The target is a putative serine-protein kinase from Rhodobacterales: MESEQLRPFRVCVESGQYAAREALREFLDALRPLKLDVEESGTIELVLAEVLNNIVEHAYPPSQPSGPIAIECAHRQDGLILKIKDEGHAMPDGKMPLGELTPLDVELEDMPEGGFGWFLISHLAKDVRYARVGHENHLNMRLAVGTS

The starting binder is a nanobody: QVQLVESGGGLVQAGDSLRLSCAASGRTFSLNAMAWFRQAPGKEREFVAAINLVDDETYYADSVRGRFTISKDNAKNTVNLRMNSLKSEDTAIYYCAALRRQLLSDEPTESEFNYWGQGTQVTVSS

Structure prediction before any mutation:
Amino acid sequence: MESEQLRPFRVCVESGQYAAREALREFLDALRPLKLDVEESGTIELVLAEVLNNIVEHAYPPSQPSGPIAIECAHRQDGLILKIKDEGHAMPDGKMPLGELTPLDVELEDMPEGGFGWFLISHLAKDVRYARVGHENHLNMRLAVGTS
Amino acid sequence: QVQLVESGGGLVQAGDSLRLSCAASGRTFSLNAMAWFRQAPGKEREFVAAINLVDDETYYADSVRGRFTISKDNAKNTVNLRMNSLKSEDTAIYYCAALRRQLLSDEPTESEFNYWGQGTQVTVSS
Repeated sequence: MESEQLRPFRVCVESGQYAAREALREFLDALRPLKLDVEESGTIELVLAEVLNNIVEHAYPPSQPSGPIAIECAHRQDGLILKIKDEGHAMPDGKMPLGELTPLDVELEDMPEGGFGWFLISHLAKDVRYARVGHENHLNMRLAVGTS
Repeated sequence: QVQLVESGGGLVQAGDSLRLSCAASGRTFSLNAMAWFRQAPGKEREFVAAINLVDDETYYADSVRGRFTISKDNAKNTVNLRMNSLKSEDTAIYYCAALRRQLLSDEPTESEFNYWGQGTQVTVSS
């Protein structure tokens, strides 16, 4: 069987308290043909859980209607290319809480305690870019998993 | 929660061209693919063409490759099937279908699709 190729796909869930878990389950299931190891799957779970929970918290706060969150994925030689989209409110200050991913934005001694997850994500995800496009939030990134 | 409406069918002569359109409405944000299937009298519904909505890649049944072109129009939220060099064997009801889940192959089966239109008749006279 030559079809080990993973066709680009999207997973879409409705925002809510279980959105991250639901999306991750479906997303990882769609990646099964890549036969990722535990470390690679763990990287995906860590990054996407943080991103999806951030979207639920900031794009769809409890006082507003729920809405869709979509994860688009393409598999390239250098990993997984992800575009995470939602139709909620724009992110605070025009950036995701993960949006300070340049390693030179903070002094080492000034790194906030709550920024440790962000710091780890910045080392696990590459080429991270947030933009507001019309009424949608778009978060692009690359995860160096599924390489050969 | 997704509605599909086909249009553009009709009666044509062999060798003619015809363009079908499928308008999608509702929760289209989640769709992975759209496709055309067809069913000739007395036969089973068969795959014609599909487009992956994530990367715009297109897929065709061997019987139509080189003659039919599937495309999408994001501004109108529609998928089109341009049919050139029509043959009497292309006579069928053409159905638009939409797939929520990951597109798994170059020739998906009808059982994979979640949403269906009502169909539009194409009749090719010789």

The site spans the target's strands around F9, R10 and C12, the adjoining loop at R7 and P8, and a helix carrying E26 and A30. The nanobody's CDR1 loop lies against the strands, CDR2 sits by target P8, and CDR3 reaches target R7 and the helix. Numbering runs sequentially along each chain, with no antibody scheme. Every structure and binding effect here is computed, not measured.

The first candidate changes L to V at position 103 in CDR3, and predicted binding is far weaker. The original leucine rests against target R7, while the valine version cannot be placed on the target with confidence. A shorter side chain may fail to reach the arginine. The starting design remains the incumbent, the best design so far and the basis for the next mutation.

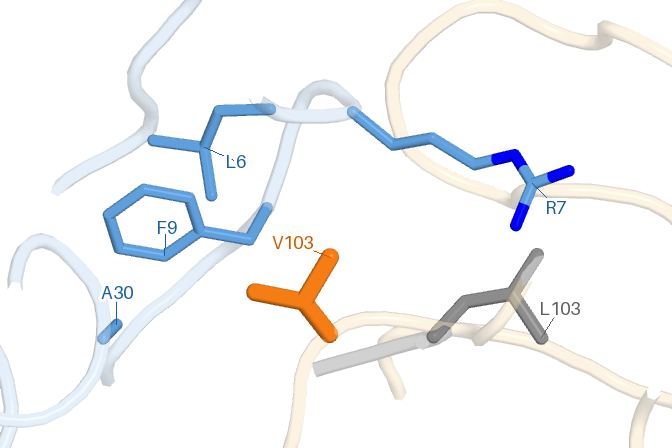
L to V at position 103, with the old side chain gray, the new one orange, and target L6, R7, F9 and A30 blue. Dashes in these pictures mark polar contacts in a single prediction; the text counts only contacts that most of the models share.

With N to M at position 52 in CDR2, the nanobody is predicted to bind much more weakly. Asparagine hydrogen-bonds to the backbone of target P8. Methionine's side chain cannot donate that bond, which may be why no reliable complex emerges.

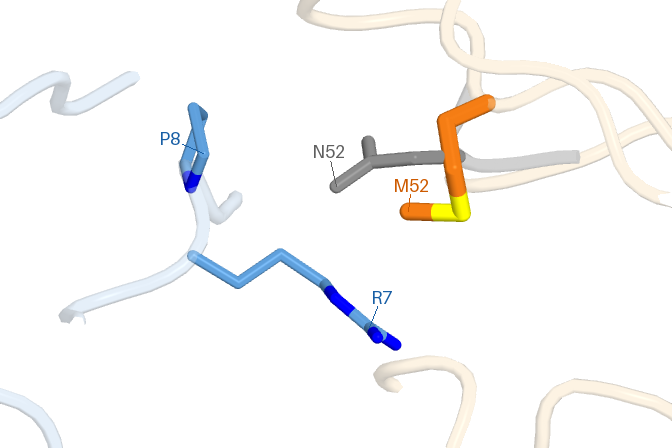
N to M at position 52, beside target R7 and P8.

Changing S to T at position 105 in CDR3 makes predicted binding far weaker. Both side chains only graze target R7. Elsewhere, binder V54 loses contact with target E72, but the contacts do not clearly explain so large a penalty for an added methyl group.

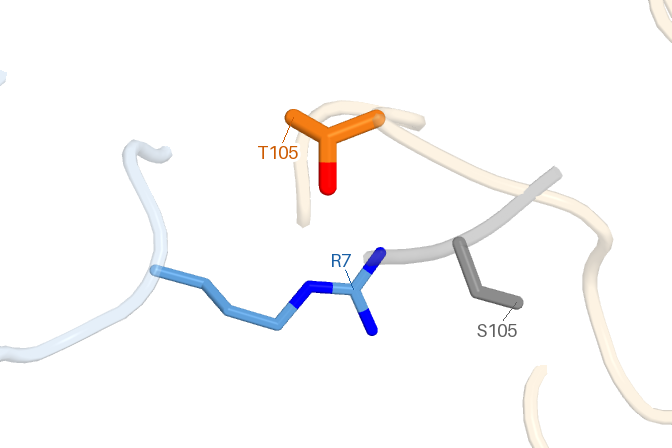
S to T at position 105 near target R7, with the old binder overlaid on the new pose.

Next comes F to W at position 29 in CDR1, and predicted binding is stronger. Phenylalanine lies against target C12, P68, A70 and E87, whereas tryptophan here keeps only C12 and P68. Its broader ring may cover this surface better, though the contacts alone do not show why it helps. This candidate becomes the incumbent.

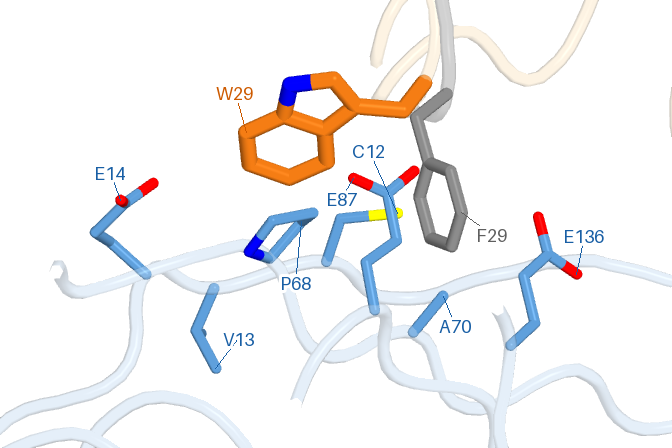
F to W at position 29, among target C12, P68, A70 and E87.

Adding Q to P at position 102 in CDR3 gives a candidate predicted to bind more tightly. Both residues touch target F9, but binder W29 now also reaches target A70, K85 and D86, while binder S30 leaves target C12. Proline restricts the backbone and may steady CDR3 in a way that seats the whole nanobody better. The incumbent now carries both W29 and P102.

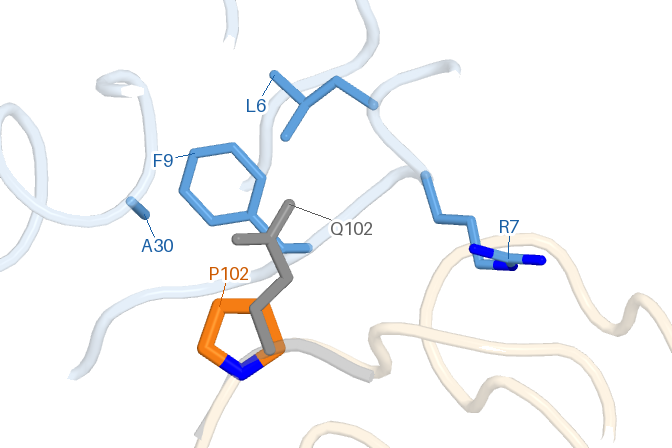
Q to P at position 102, with target L6, R7, F9 and A30.

L to K at position 104 in CDR3 leaves predicted binding about the same. Either residue hydrogen-bonds to target R7 through its own backbone, which probably explains why a charged side chain can replace a greasy one. The incumbent keeps its leucine.

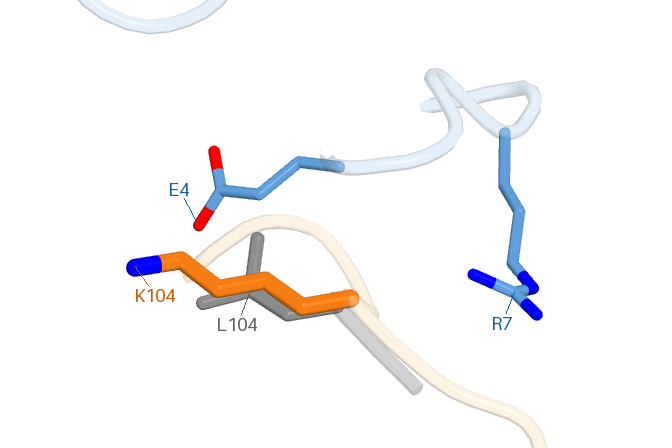
L to K at position 104, near target E4 and R7.

After R to S at position 101 in CDR3, predicted binding is essentially unchanged, and the mutation is not kept. Neither residue makes a lasting target contact. The salt bridge from binder R27 to target E14 disappears, suggesting that this pairing is dispensable.

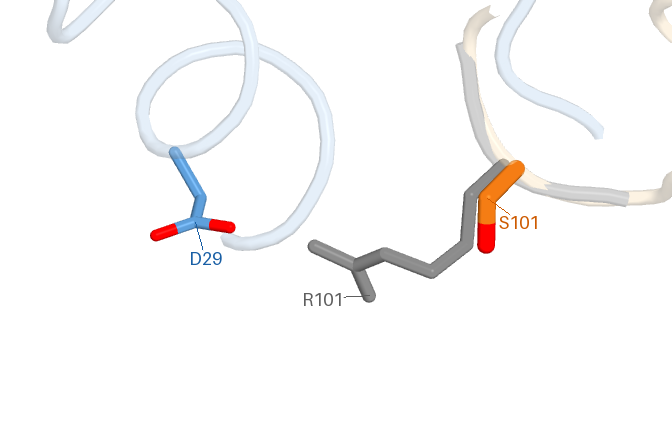
R to S at position 101, with target D29.

The candidate with W to R at position 29 is predicted to bind more weakly. In the incumbent, tryptophan touches target C12, P68, A70, K85, D86, E87 and E136, and hydrogen-bonds to E87. Arginine keeps P68, forms a salt bridge with E87 and bonds through its backbone to target R10. Elsewhere, binder P102 gains target A30, while binder L53 loses its backbone bond to target R10 and binder V54 leaves target E72. The new charge pair seems a poor trade for the ring's broad packing.

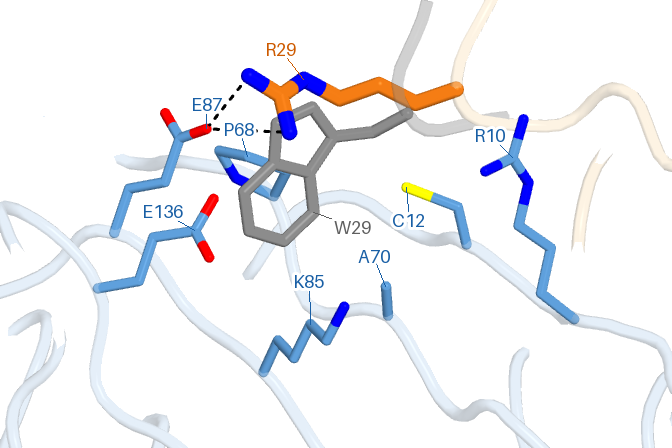
W to R at position 29, among target R10, C12, P68 and E87.

When the mutation is P to I at position 102, predicted binding is much weaker. Isoleucine retains target F9 and adds A30, so lost packing is not an evident cause. Proline outperforms both glutamine and isoleucine here, which points to a role in shaping the loop.

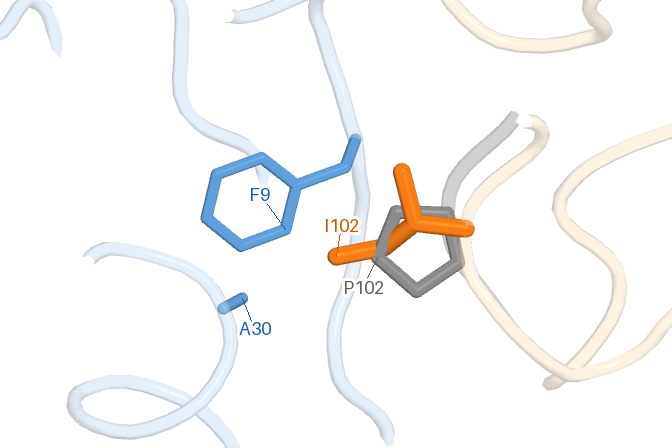
P to I at position 102, beside target F9 and A30.

V to K at position 54 in CDR2 yields far weaker predicted binding. Valine nestles among target P8, F9, R10 and E72, and the lysine version has no dependable bound arrangement. A long, charged side chain probably fits this snug spot poorly, even with a glutamate nearby.

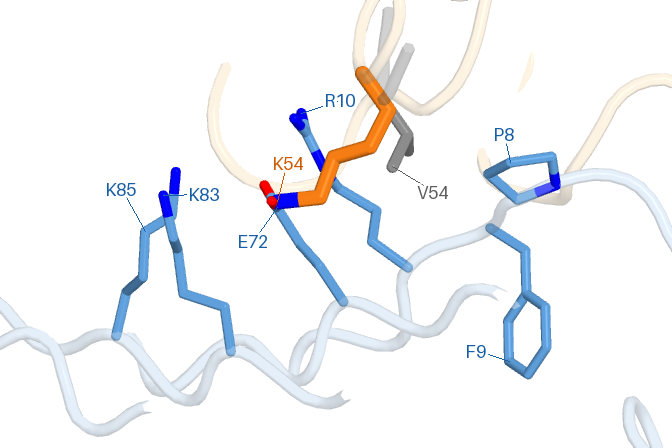
V to K at position 54, overlaid on the earlier design's pose, with target P8, F9, R10 and E72.

Swapping L to I at position 104 makes little difference to predicted binding. The backbone bond to target R7 survives, as it does with lysine, again suggesting that the side chain is secondary. Binder L53 loses its backbone bond to target R10 at no apparent cost. The incumbent stays.

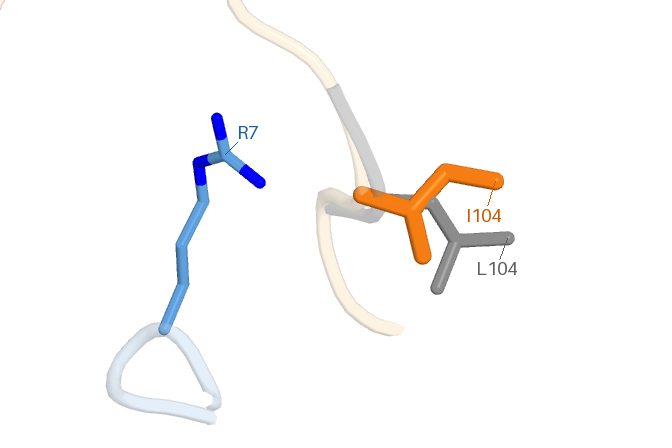
L to I at position 104, next to target R7.

With T to P at position 28 in CDR1, predicted binding is weaker. Threonine only brushes target R10, and proline has no steady partner. Next door, however, binder W29 loses target A70, K85 and D86. Proline may bend the loop away from the tryptophan's best fit, and a hydrogen bond gained between binder R100 and the backbone of target C12 does not compensate.

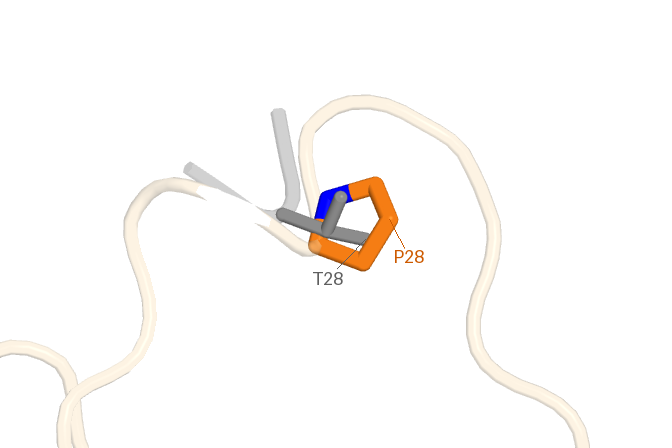
T to P at position 28, with no target residue close enough to draw.

Mutating L to I at position 103 produces a nanobody predicted to bind more weakly. Leucine's packing against target R7 dwindles to a glancing touch. Binder D55, P102 and L104 gain contacts with that arginine, but the losses include binder N52's bond to target P8 and binder N32's packing against target F9. Both isoleucine and valine branch close to the backbone, a shape that seems ill suited here.

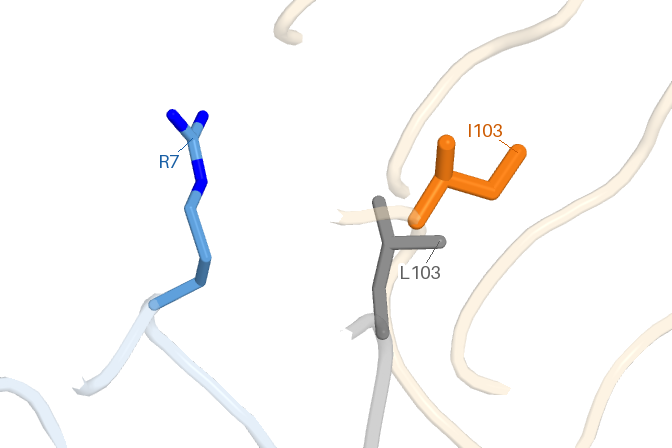
L to I at position 103, beside target R7.

For W to Y at position 29, predicted binding is weaker. Tyrosine keeps target C12 and P68 and hydrogen-bonds to target E14, while binder R100 gains a bond to the backbone of target C12. Tryptophan's other contacts are gone, including its hydrogen bond to target E87. Since phenylalanine also trails tryptophan, ring size and shape appear to matter beyond aromatic character.

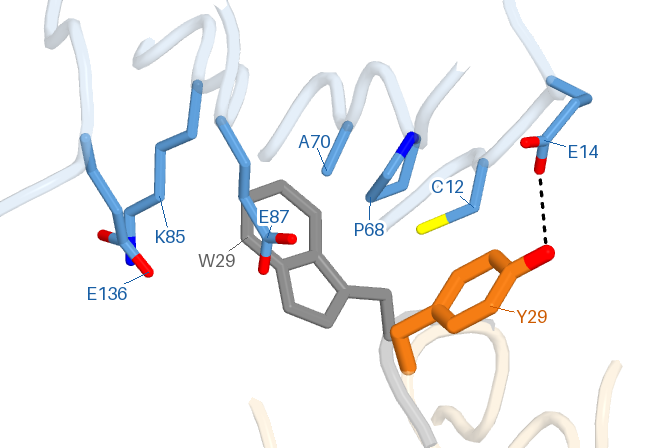
W to Y at position 29, among target C12, E14, P68 and E87.

A candidate carrying D to Y at position 55 in CDR2 is predicted to bind more weakly. Tyrosine preserves the contact with target P8 and adds target A74, and binder E57 also reaches P8. Meanwhile, binder R27, N32 and L53 lose contacts with target E14, F9 and R10, respectively. Accommodating the bulky ring may shift the rest of the interface.

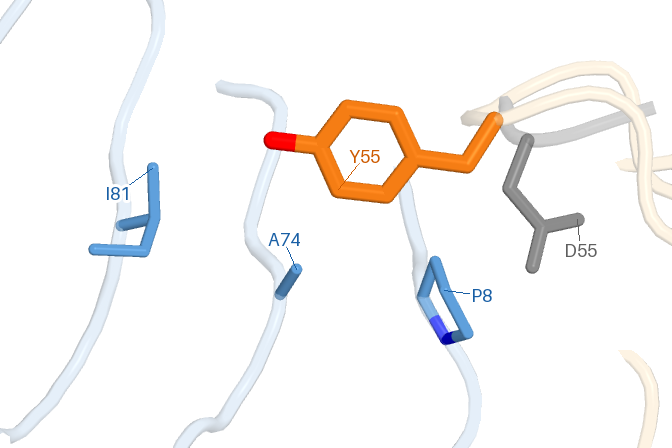
D to Y at position 55, with target P8, A74 and I81.

N to S at position 32 in CDR1 makes predicted binding far weaker. Like asparagine, serine touches target F9 and hydrogen-bonds to the backbone of target R10. The losses lie elsewhere: binder W29 leaves target A70 and K85, and binder R27 parts from target E14. Making the same bond with a shorter side chain may pull CDR1 out of position.

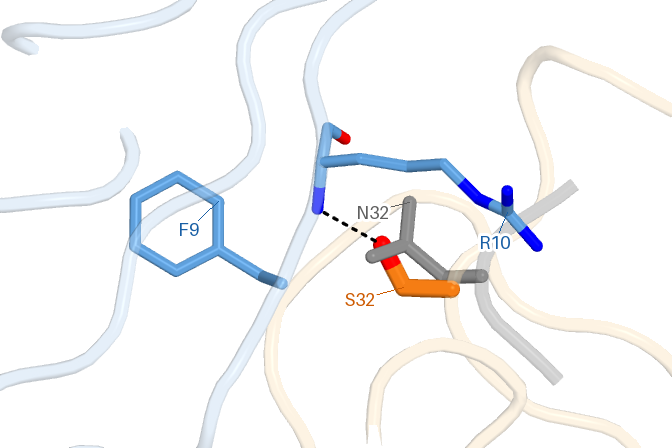
N to S at position 32, beside target F9 and R10.

With S to R at position 105, predicted binding holds about level, and the incumbent keeps serine. Arginine, too, only skims target R7. Size alone therefore cannot explain threonine's penalty here, and branching near the backbone is a more plausible cause.

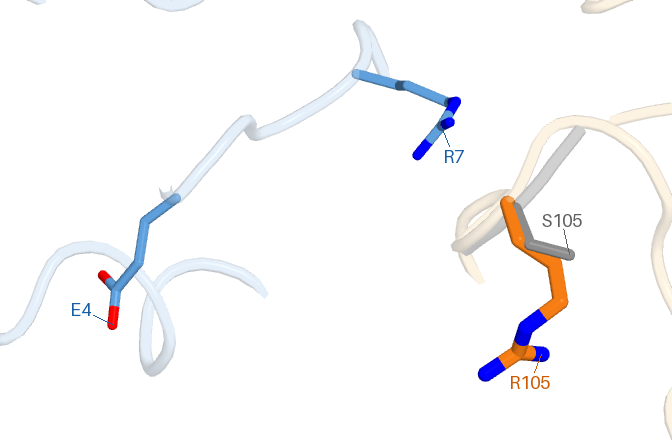
S to R at position 105, near target E4 and R7.

The best design combines F to W at position 29 with Q to P at position 102, and is predicted to bind far more tightly than the starting nanobody: QVQLVESGGGLVQAGDSLRLSCAASGRTWSLNAMAWFRQAPGKEREFVAAINLVDDETYYADSVRGRFTISKDNAKNTVNLRMNSLKSEDTAIYYCAALRRPLLSDEPTESEFNYWGQGTQVTVSS

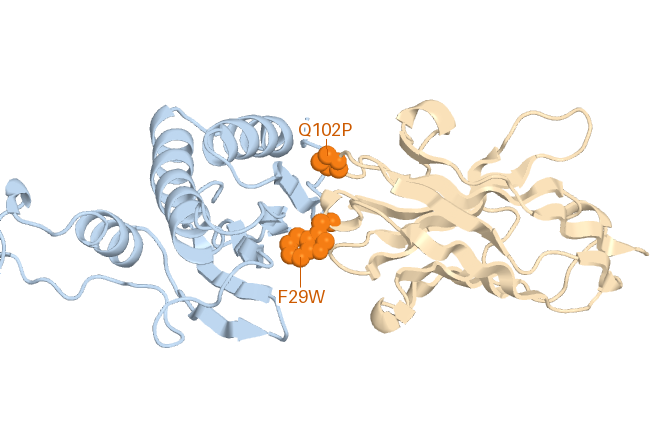
The final complex, with the target pale blue, the binder pale orange, and binder W29 and P102 as orange spheres.

Against this target, the predictions favor tryptophan at binder position 29, spread over the patch around target C12, P68 and E87, and proline at 102, beside target F9. Around them, they favor asparagines at 32 and 52 to hydrogen-bond to the target's backbone, a compact valine at 54, and leucine at 103 against target R7. Salt bridges from binder R100 to target E26 and from binder D106 to target R7 are also part of the modelled interface, though no mutation tests them.

Binder position 101 tolerates serine, 104 lysine or isoleucine, and 105 arginine, all without a predicted gain. The predictions argue against a smaller ring or arginine at 29, proline at 28, serine at 32, methionine at 52, lysine at 54 and tyrosine at 55. They also disfavor the side chains tried at 102, 103 and 105 that branch right beside the backbone.